User: The target is a GYF domain-containing protein from Hydrotalea: MEKIYILRKDKLIIGPFNSKKIAQKGLKVTDKIWYEGLEDWTPVEQLAHLVPCIVTAQPVNHNLSFFQKLFSFLK
The starting minibinder is: MSKKEIIKLARKILKEFKSSPGKISKKLRRRLYRIILSMLEKDFDSDDEITIPDDEAEKGGNSAFSLILFLFAQYLLKKLKKQ

Folding the sequences together gives this model.
Amino acid sequence: MEKIYILRKDKLIIGPFNSKKIAQKGLKVTDKIWYEGLEDWTPVEQLAHLVPCIVTAQPVNHNLSFFQKLFSFLK
Amino acid sequence: MSKKEIIKLARKILKEFKSSPGKISKKLRRRLYRIILSMLEKDFDSDDEITIPDDEAEKGGNSAFSLILFLFAQYLLKKLKKQ
């Protein structure tokens, strides 16, 4: 059976989502999630089934990604 | 529950959360949860998500439940008042 997911991102509370939609939101390690059974907002990194859906900052740390974005902007 | 009764419930939640947060009973929370879950299972309108600024935490010590109930009530009104 589906769960209701609520997303806490920065200073915004967003929802409700099903499992399909929450997986597609582009979750960050700083995001927090609630669904039934959790006592409070829970960091997404602690929820094993959502960890694969986290968009990491690794691409941001690569200069190549930065330069690709800058180059596209200048074209 | 009828559509009219659900709308009345959602309005009650929004009114009581503003005036007296945290007074929503466990029975009422379970009923609200089942209604939201039923609407999500149908998934007819994926653009109906609600966004609430976290400055609703002005009430201090507010729990995840208070914000989630507020969000659920707004979602219900959005989905059911489309006609």
């Amino acid at each position: 059976m589906e769960k209701i997911y609520i997303l806490r991102k920065d200073k915004l509370i967003i929802g409700p989502f099903n499992s399909k939609k929450i997986a597609q939101k582009g979750l960050k390690v700083t995001d927090k999630i609630w669904y039934e059974g959790l006592e409070d907002w829970t960091p997404v990194e602690q929820l094993a089934h959502l960890v694969p859906c986290i968009v990491t900052a690794q691409p941001v740390n690569h200069n190549l990604s930065f330069f690709q974005k800058l180059f596209s902007f200048l074209k | 529950m009828s559509k009219k009764e659900i709308i009345k419930l959602a309005r009650k939640i929004l009114k009581e959360f503003k005036s007296s947060p945290g007074k929503i009973s466990k029975k009422l929370r379970r009923r609200l949860y089942r209604i939201i879950l039923s609407m999500l299972e149908k998934d007819f309108d994926s653009d109906d998500e609600i966004t609430i600024p976290d400055d609703e935490a002005e009430k201090g010590g507010n729990s995840a439940f208070s914000l989630i109930l507020f969000l659920f009530a707004q979602y219900l009104l959005k989905k059911l008042k489309k006609q």
Where do they meet?

Advisor: Binder residues 50 and 52 pair backbones with the target's I13–G15 strand, while two binder helices cover target I4, I6, P16, W34 and W41. All structures and outcomes here are a model's predictions, not lab measurements.

User: Each round edits the binder's best version so far, the parent. Is E41P/D54G predicted to be enhancing, neutral or detrimental for affinity?

Advisor: Detrimental, by prediction. G54 keeps its backbone hydrogen bond to target K11 but loses aspartate's salt bridge with target R8. Binder position 41 has no steady contact either way, though proline may disturb its helix.

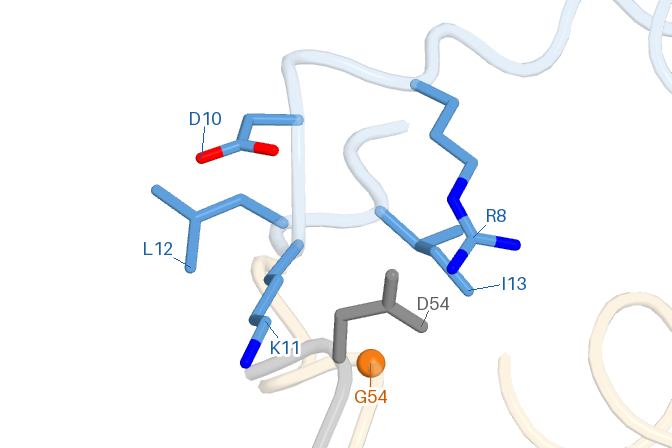
D54G near target R8 and K11, with the old side chain gray, the new orange and target residues blue. These views use one predicted model apiece and draw its polar contacts as dashes; only those that persist from model to model count as bonds in the text.

User: Will L40T/E49Q let the binder engage more strongly?

Advisor: No, far less strongly in the model, which cannot place it reliably. The parent's L40 touches target I4, P16 and F17, and its E49 pairs with target K25. Losing greasy bulk, charge or both may be responsible.

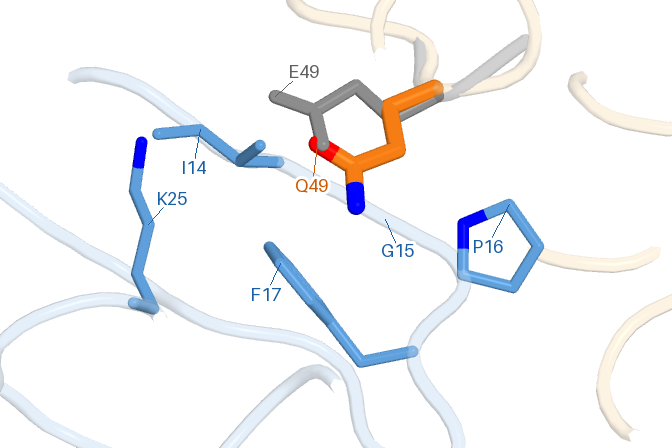
E49Q near target I14, F17 and K25.

User: Is I68S/Y75V a weaker or stronger partner?

Advisor: Weaker, the prediction suggests. Binder I68 touches target I6, W34 and W41; serine reaches only W34 and may be too polar there. V75 still meets target P16.

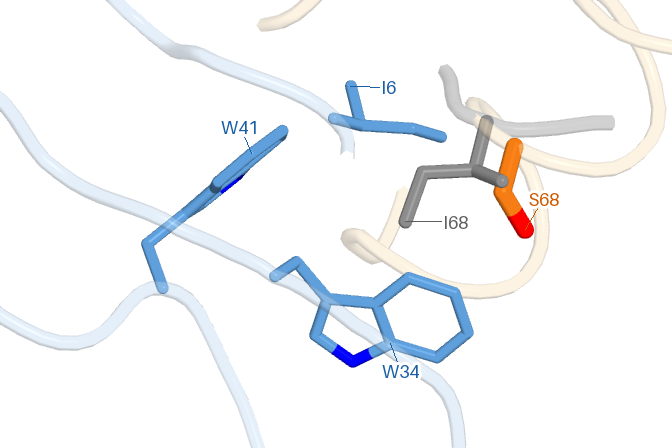
I68S near target I6, W34 and W41.

User: What does D54L/I68A do to binding?

Advisor: It strengthens predicted binding and becomes the parent. L54 trades the salt bridge for nonpolar contact with target R8, K11 and I13. A68, like serine, touches only target W34, but carries no hydroxyl. Elsewhere, binder R29 gains a salt bridge with target E36. Neither edit can be credited alone.

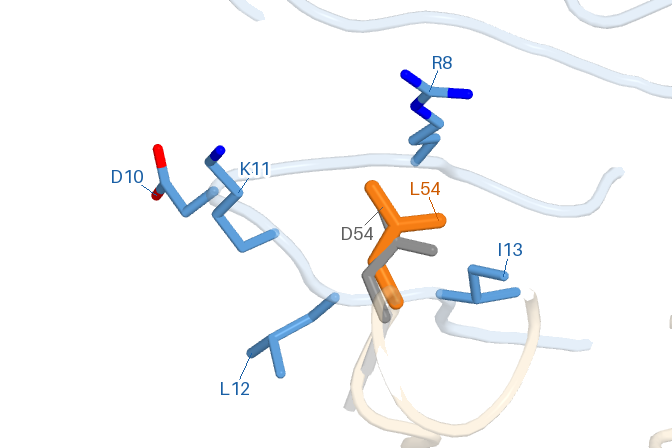
D54L near target R8, K11 and I13.

User: Does I52P/Y75D weaken or strengthen the association?

Advisor: It is predicted to weaken it greatly, leaving no dependable arrangement. Proline lacks the amide hydrogen that strand pairing with target I13 probably needs, and aspartate puts charge where binder Y75 covers target P16.

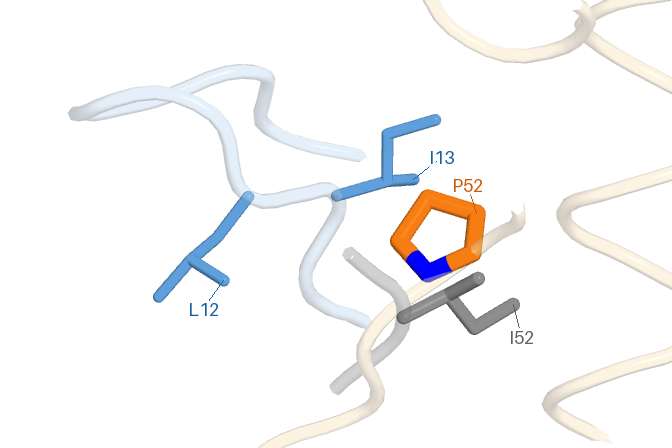
I52P near target L12 and I13, with the variant overlaid on the earlier design's pose.

User: Is binding enhanced by I36V/A64L?

Advisor: No, predicted binding is essentially unaltered, so the parent stays. V36 still meets target I4 and P16. L64 adds target D40 to alanine's contacts with W34 and W41, but the binder's R29 and Y33 let go of target E36.

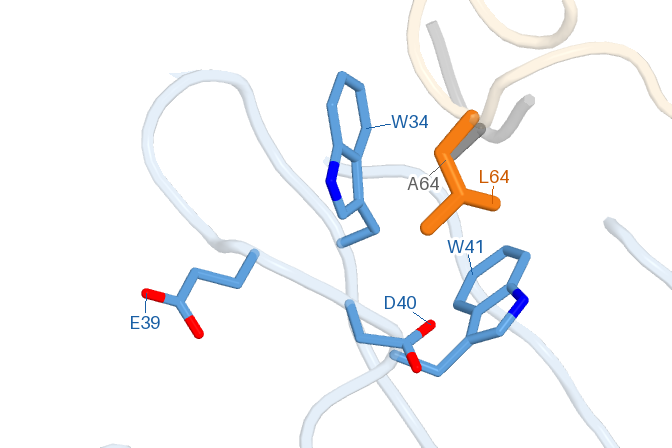
A64L near target W34, D40 and W41, with the old binder overlaid on the new pose.

User: How would you classify L40F/I52V?

Advisor: Detrimental to modelled affinity. F40 keeps target P16, F17 and N18 and swaps K21 for I4, while binder R29 loses its salt bridge. V52 preserves the backbone bond to target I13, so the bulky ring is the likelier problem.

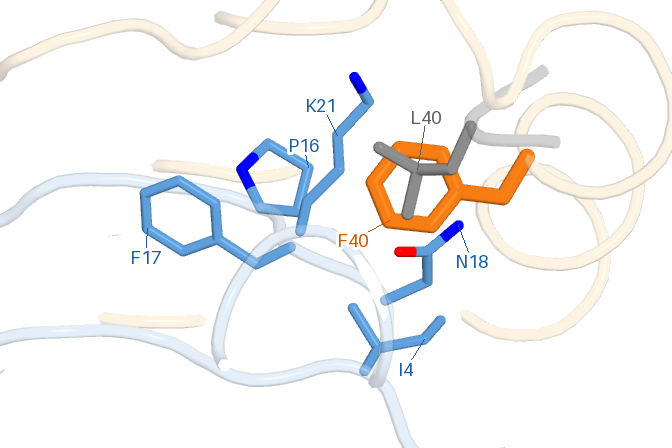
L40F near target I4, P16, F17 and N18.

User: Will A64K/F72L give stronger engagement?

Advisor: No, about as strong in the model, and the parent stands. K64 gains a salt bridge with target D40, while L72 keeps target P16 but loses the ring's contacts with I4 and I6. The effects may cancel.

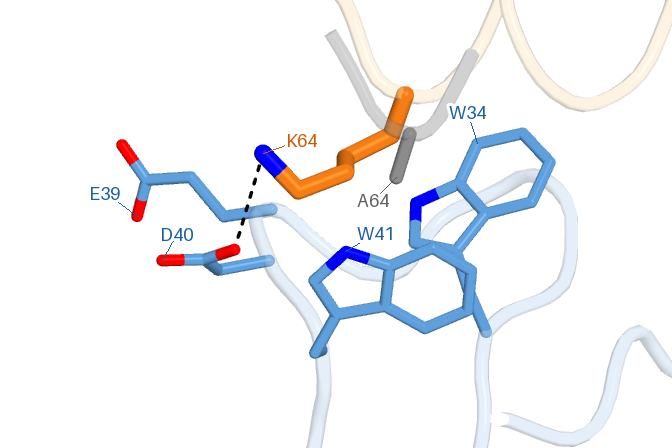
A64K near target W34, D40 and W41.

User: Does T51Y/F65M make a weaker or stronger partner?

Advisor: Apparently neither, by prediction, so it is not kept. Y51 leaves target L12 for I14 and a hydrogen bond to K25. M65 keeps target W34 and adds E36. New contacts need not bring an advantage.

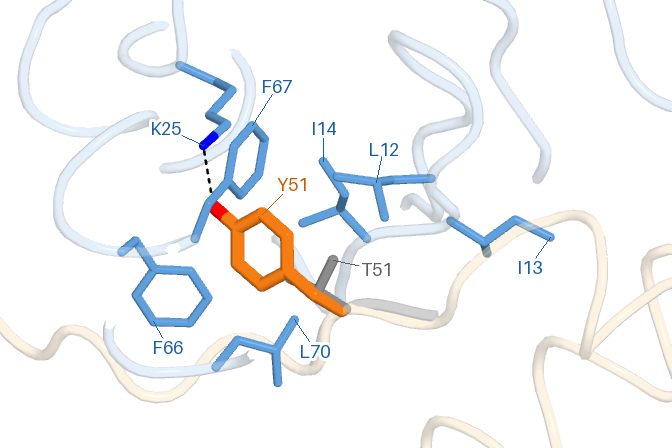
T51Y near target L12, I14 and K25, with the old binder overlaid on the new pose.

User: What does S46K/L71I do?

Advisor: It strengthens computed binding and becomes the parent. Binder S46 only grazes target K21, whereas K46 makes a backbone hydrogen bond to it. I71 keeps target I6 and G15 but drops P16 in this prediction. The contacts don't show which edit matters.

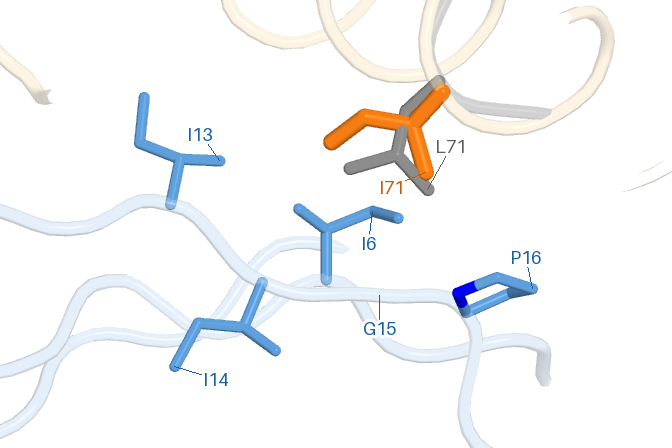
L71I near target I6, G15 and P16.

User: Does E49Y/I52V weaken or strengthen the association?

Advisor: It strengthens it in the model, giving a new parent. Y49 keeps target I14, G15 and F17 and adds K25; an aromatic ring can suit both greasy residues and lysine's stalk. E49's salt bridge with target K21 passes to binder D48. V52 bonds as before and also appears in a losing round, so tyrosine is the likelier contributor.

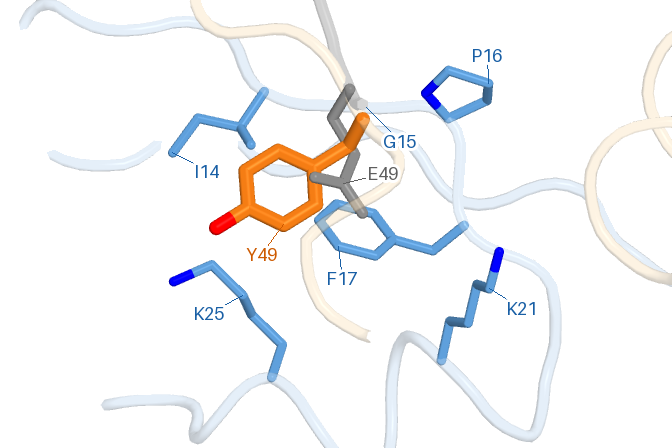
E49Y near target I14, F17, K21 and K25.

User: Is binding enhanced by I36K/A68L?

Advisor: No, predicted binding is greatly diminished. K36 abandons target I4 and P16, merely brushing E2. L68 adds target I4 to I6 and W34, yet the binder's polar links to target E36 break. Charge on a greasy patch, crowding or both could explain it.

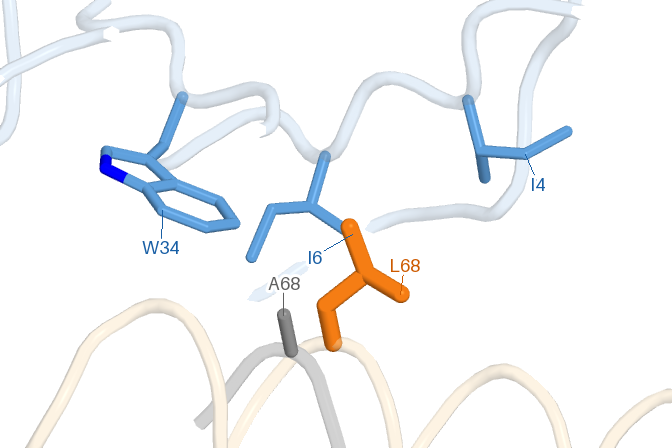
A68L near target I4, I6 and W34.

User: Is L54M/F65K enhancing, neutral or detrimental?

Advisor: Detrimental, as computed. M54 retains target K11 and I13 and adds R8; K65 retains target W34 and pairs with E36. Binder R29 and Y33 lose packing against E36, but the contacts don't clearly explain the decline.

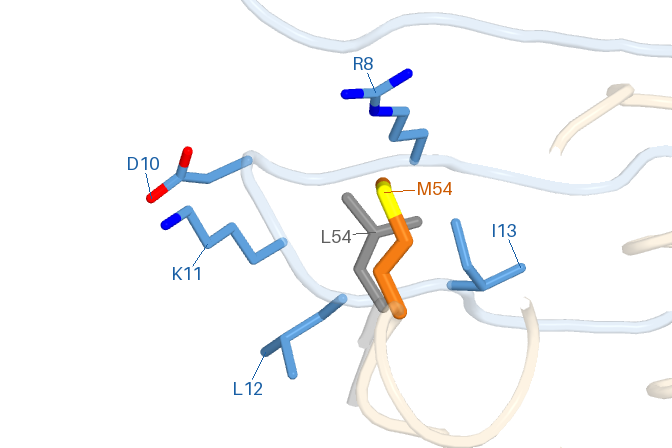
L54M near target R8, K11 and I13.

User: Will Y49L/A64Y engage more strongly?

Advisor: No, less strongly in the prediction. L49 keeps target G15 and F17 but misses I14 and K25. Y64 adds target E39 and a hydrogen bond to D40, which apparently does not compensate.

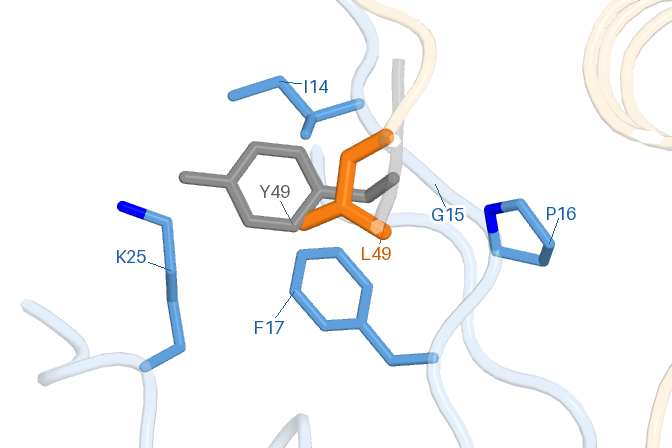
Y49L near target I14, F17 and K25.

User: Is L37S/I50V a weaker or stronger partner?

Advisor: Neither, the model suggests, and the parent remains. S37 gives up target M1 and E2 and only skims I4, so that packing seems dispensable. V50 keeps the backbone bond to target G15.

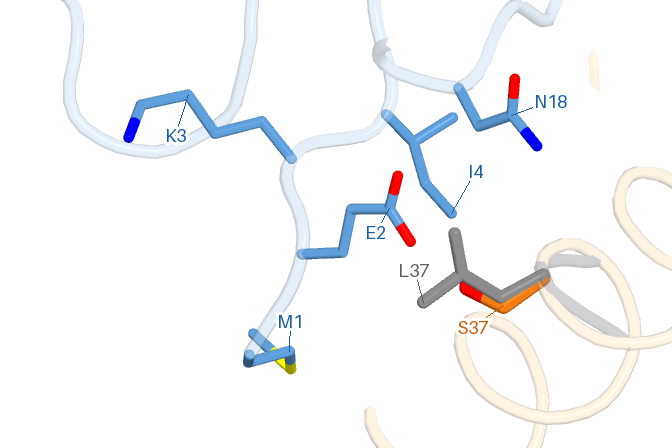
L37S near target M1, E2 and I4.

User: What does D48F/I71L do to binding?

Advisor: It sharply weakens predicted binding. F48 loses the salt bridge with target K21 and finds no lasting contact, and the binder's links to target E36 go too. L71 keeps isoleucine's contacts, adds target I14 and is present in earlier parents, so suspicion falls mainly on F48.

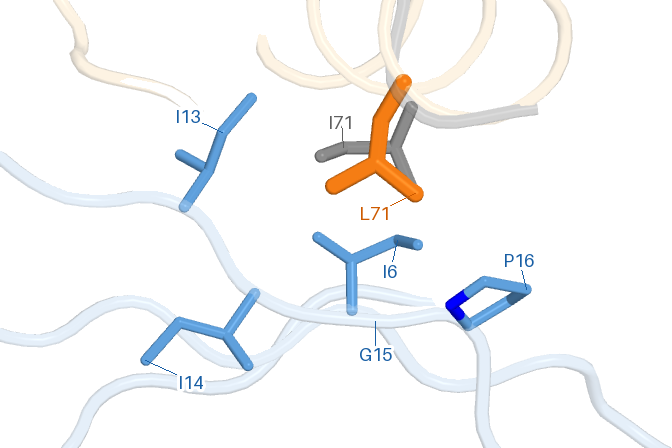
I71L near target I6, I13, I14 and P16.

User: Does Y33R/I50D weaken or strengthen the association?

Advisor: It weakens it greatly in the model. R33 keeps target I4 and bonds to E2's backbone, but loses tyrosine's contacts with M1 and E36. D50 still bonds to target G15, though aspartate generally suits strands poorly. Either could be costly.

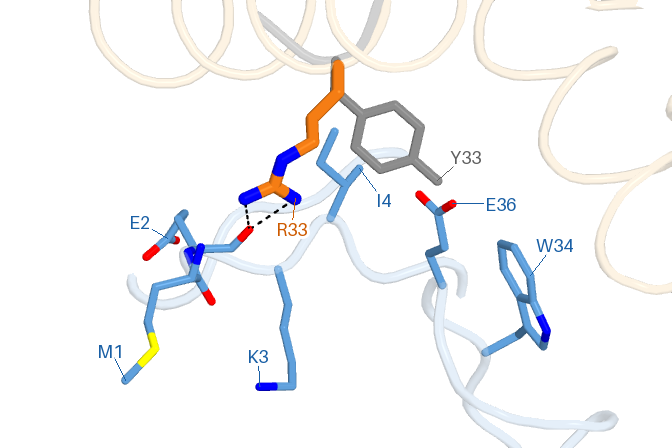
Y33R near target M1, E2, I4 and E36.

User: Is binding enhanced by L40P/Y49I?

Advisor: No, modelled binding is much diminished. P40 loses leucine's hold on target P16, F17, N18 and K21, and may distort its helix. I49, like leucine there, misses target I14 and K25.

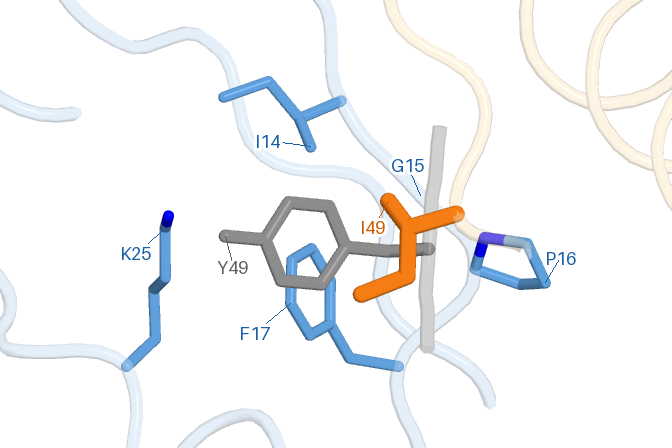
Y49I near target I14, F17 and K25.

User: Which design comes out best?

Advisor: The one carrying S46K/E49Y/I52V/D54L/I68A/L71I, predicted to bind far better than the start, with a confidently modelled interface: MSKKEIIKLARKILKEFKSSPGKISKKLRRRLYRIILSMLEKDFDKDDYITVPLDEAEKGGNSAFSLALFIFAQYLLKKLKKQ

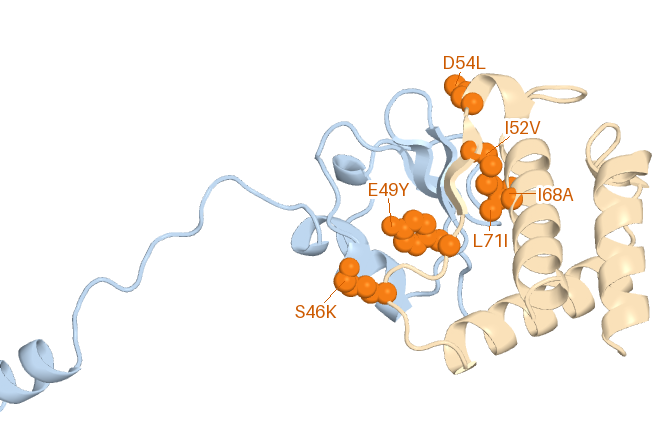
The final complex, with the target pale blue, the binder pale orange and side chains changed from the start as orange spheres.

User: What does this target want from a binder?

Advisor: The predictions favor backbone pairing from binder positions 50, 52 and 54 to target G15, I13 and K11, with isoleucine or valine at 50 and 52 and leucine at 54. Beside that strand, they favor binder Y49 across target I14, F17 and K25, and binder D48 opposite target K21.

On the binder's helices, they favor L40 over target P16 and F17, a small branched hydrophobe at 36, Y33 and R29 at target E36, and A68, I71 and Y75 along the greasy surface formed by target W34, I6 and P16. Binder positions 37, 51 and 64 look more tolerant.

They disfavor proline in the binder's strand or helices, new charges at 33, 36, 50 or 75, and replacing L40, D48 or Y49. Because edits come in pairs, each single-position preference remains an inference.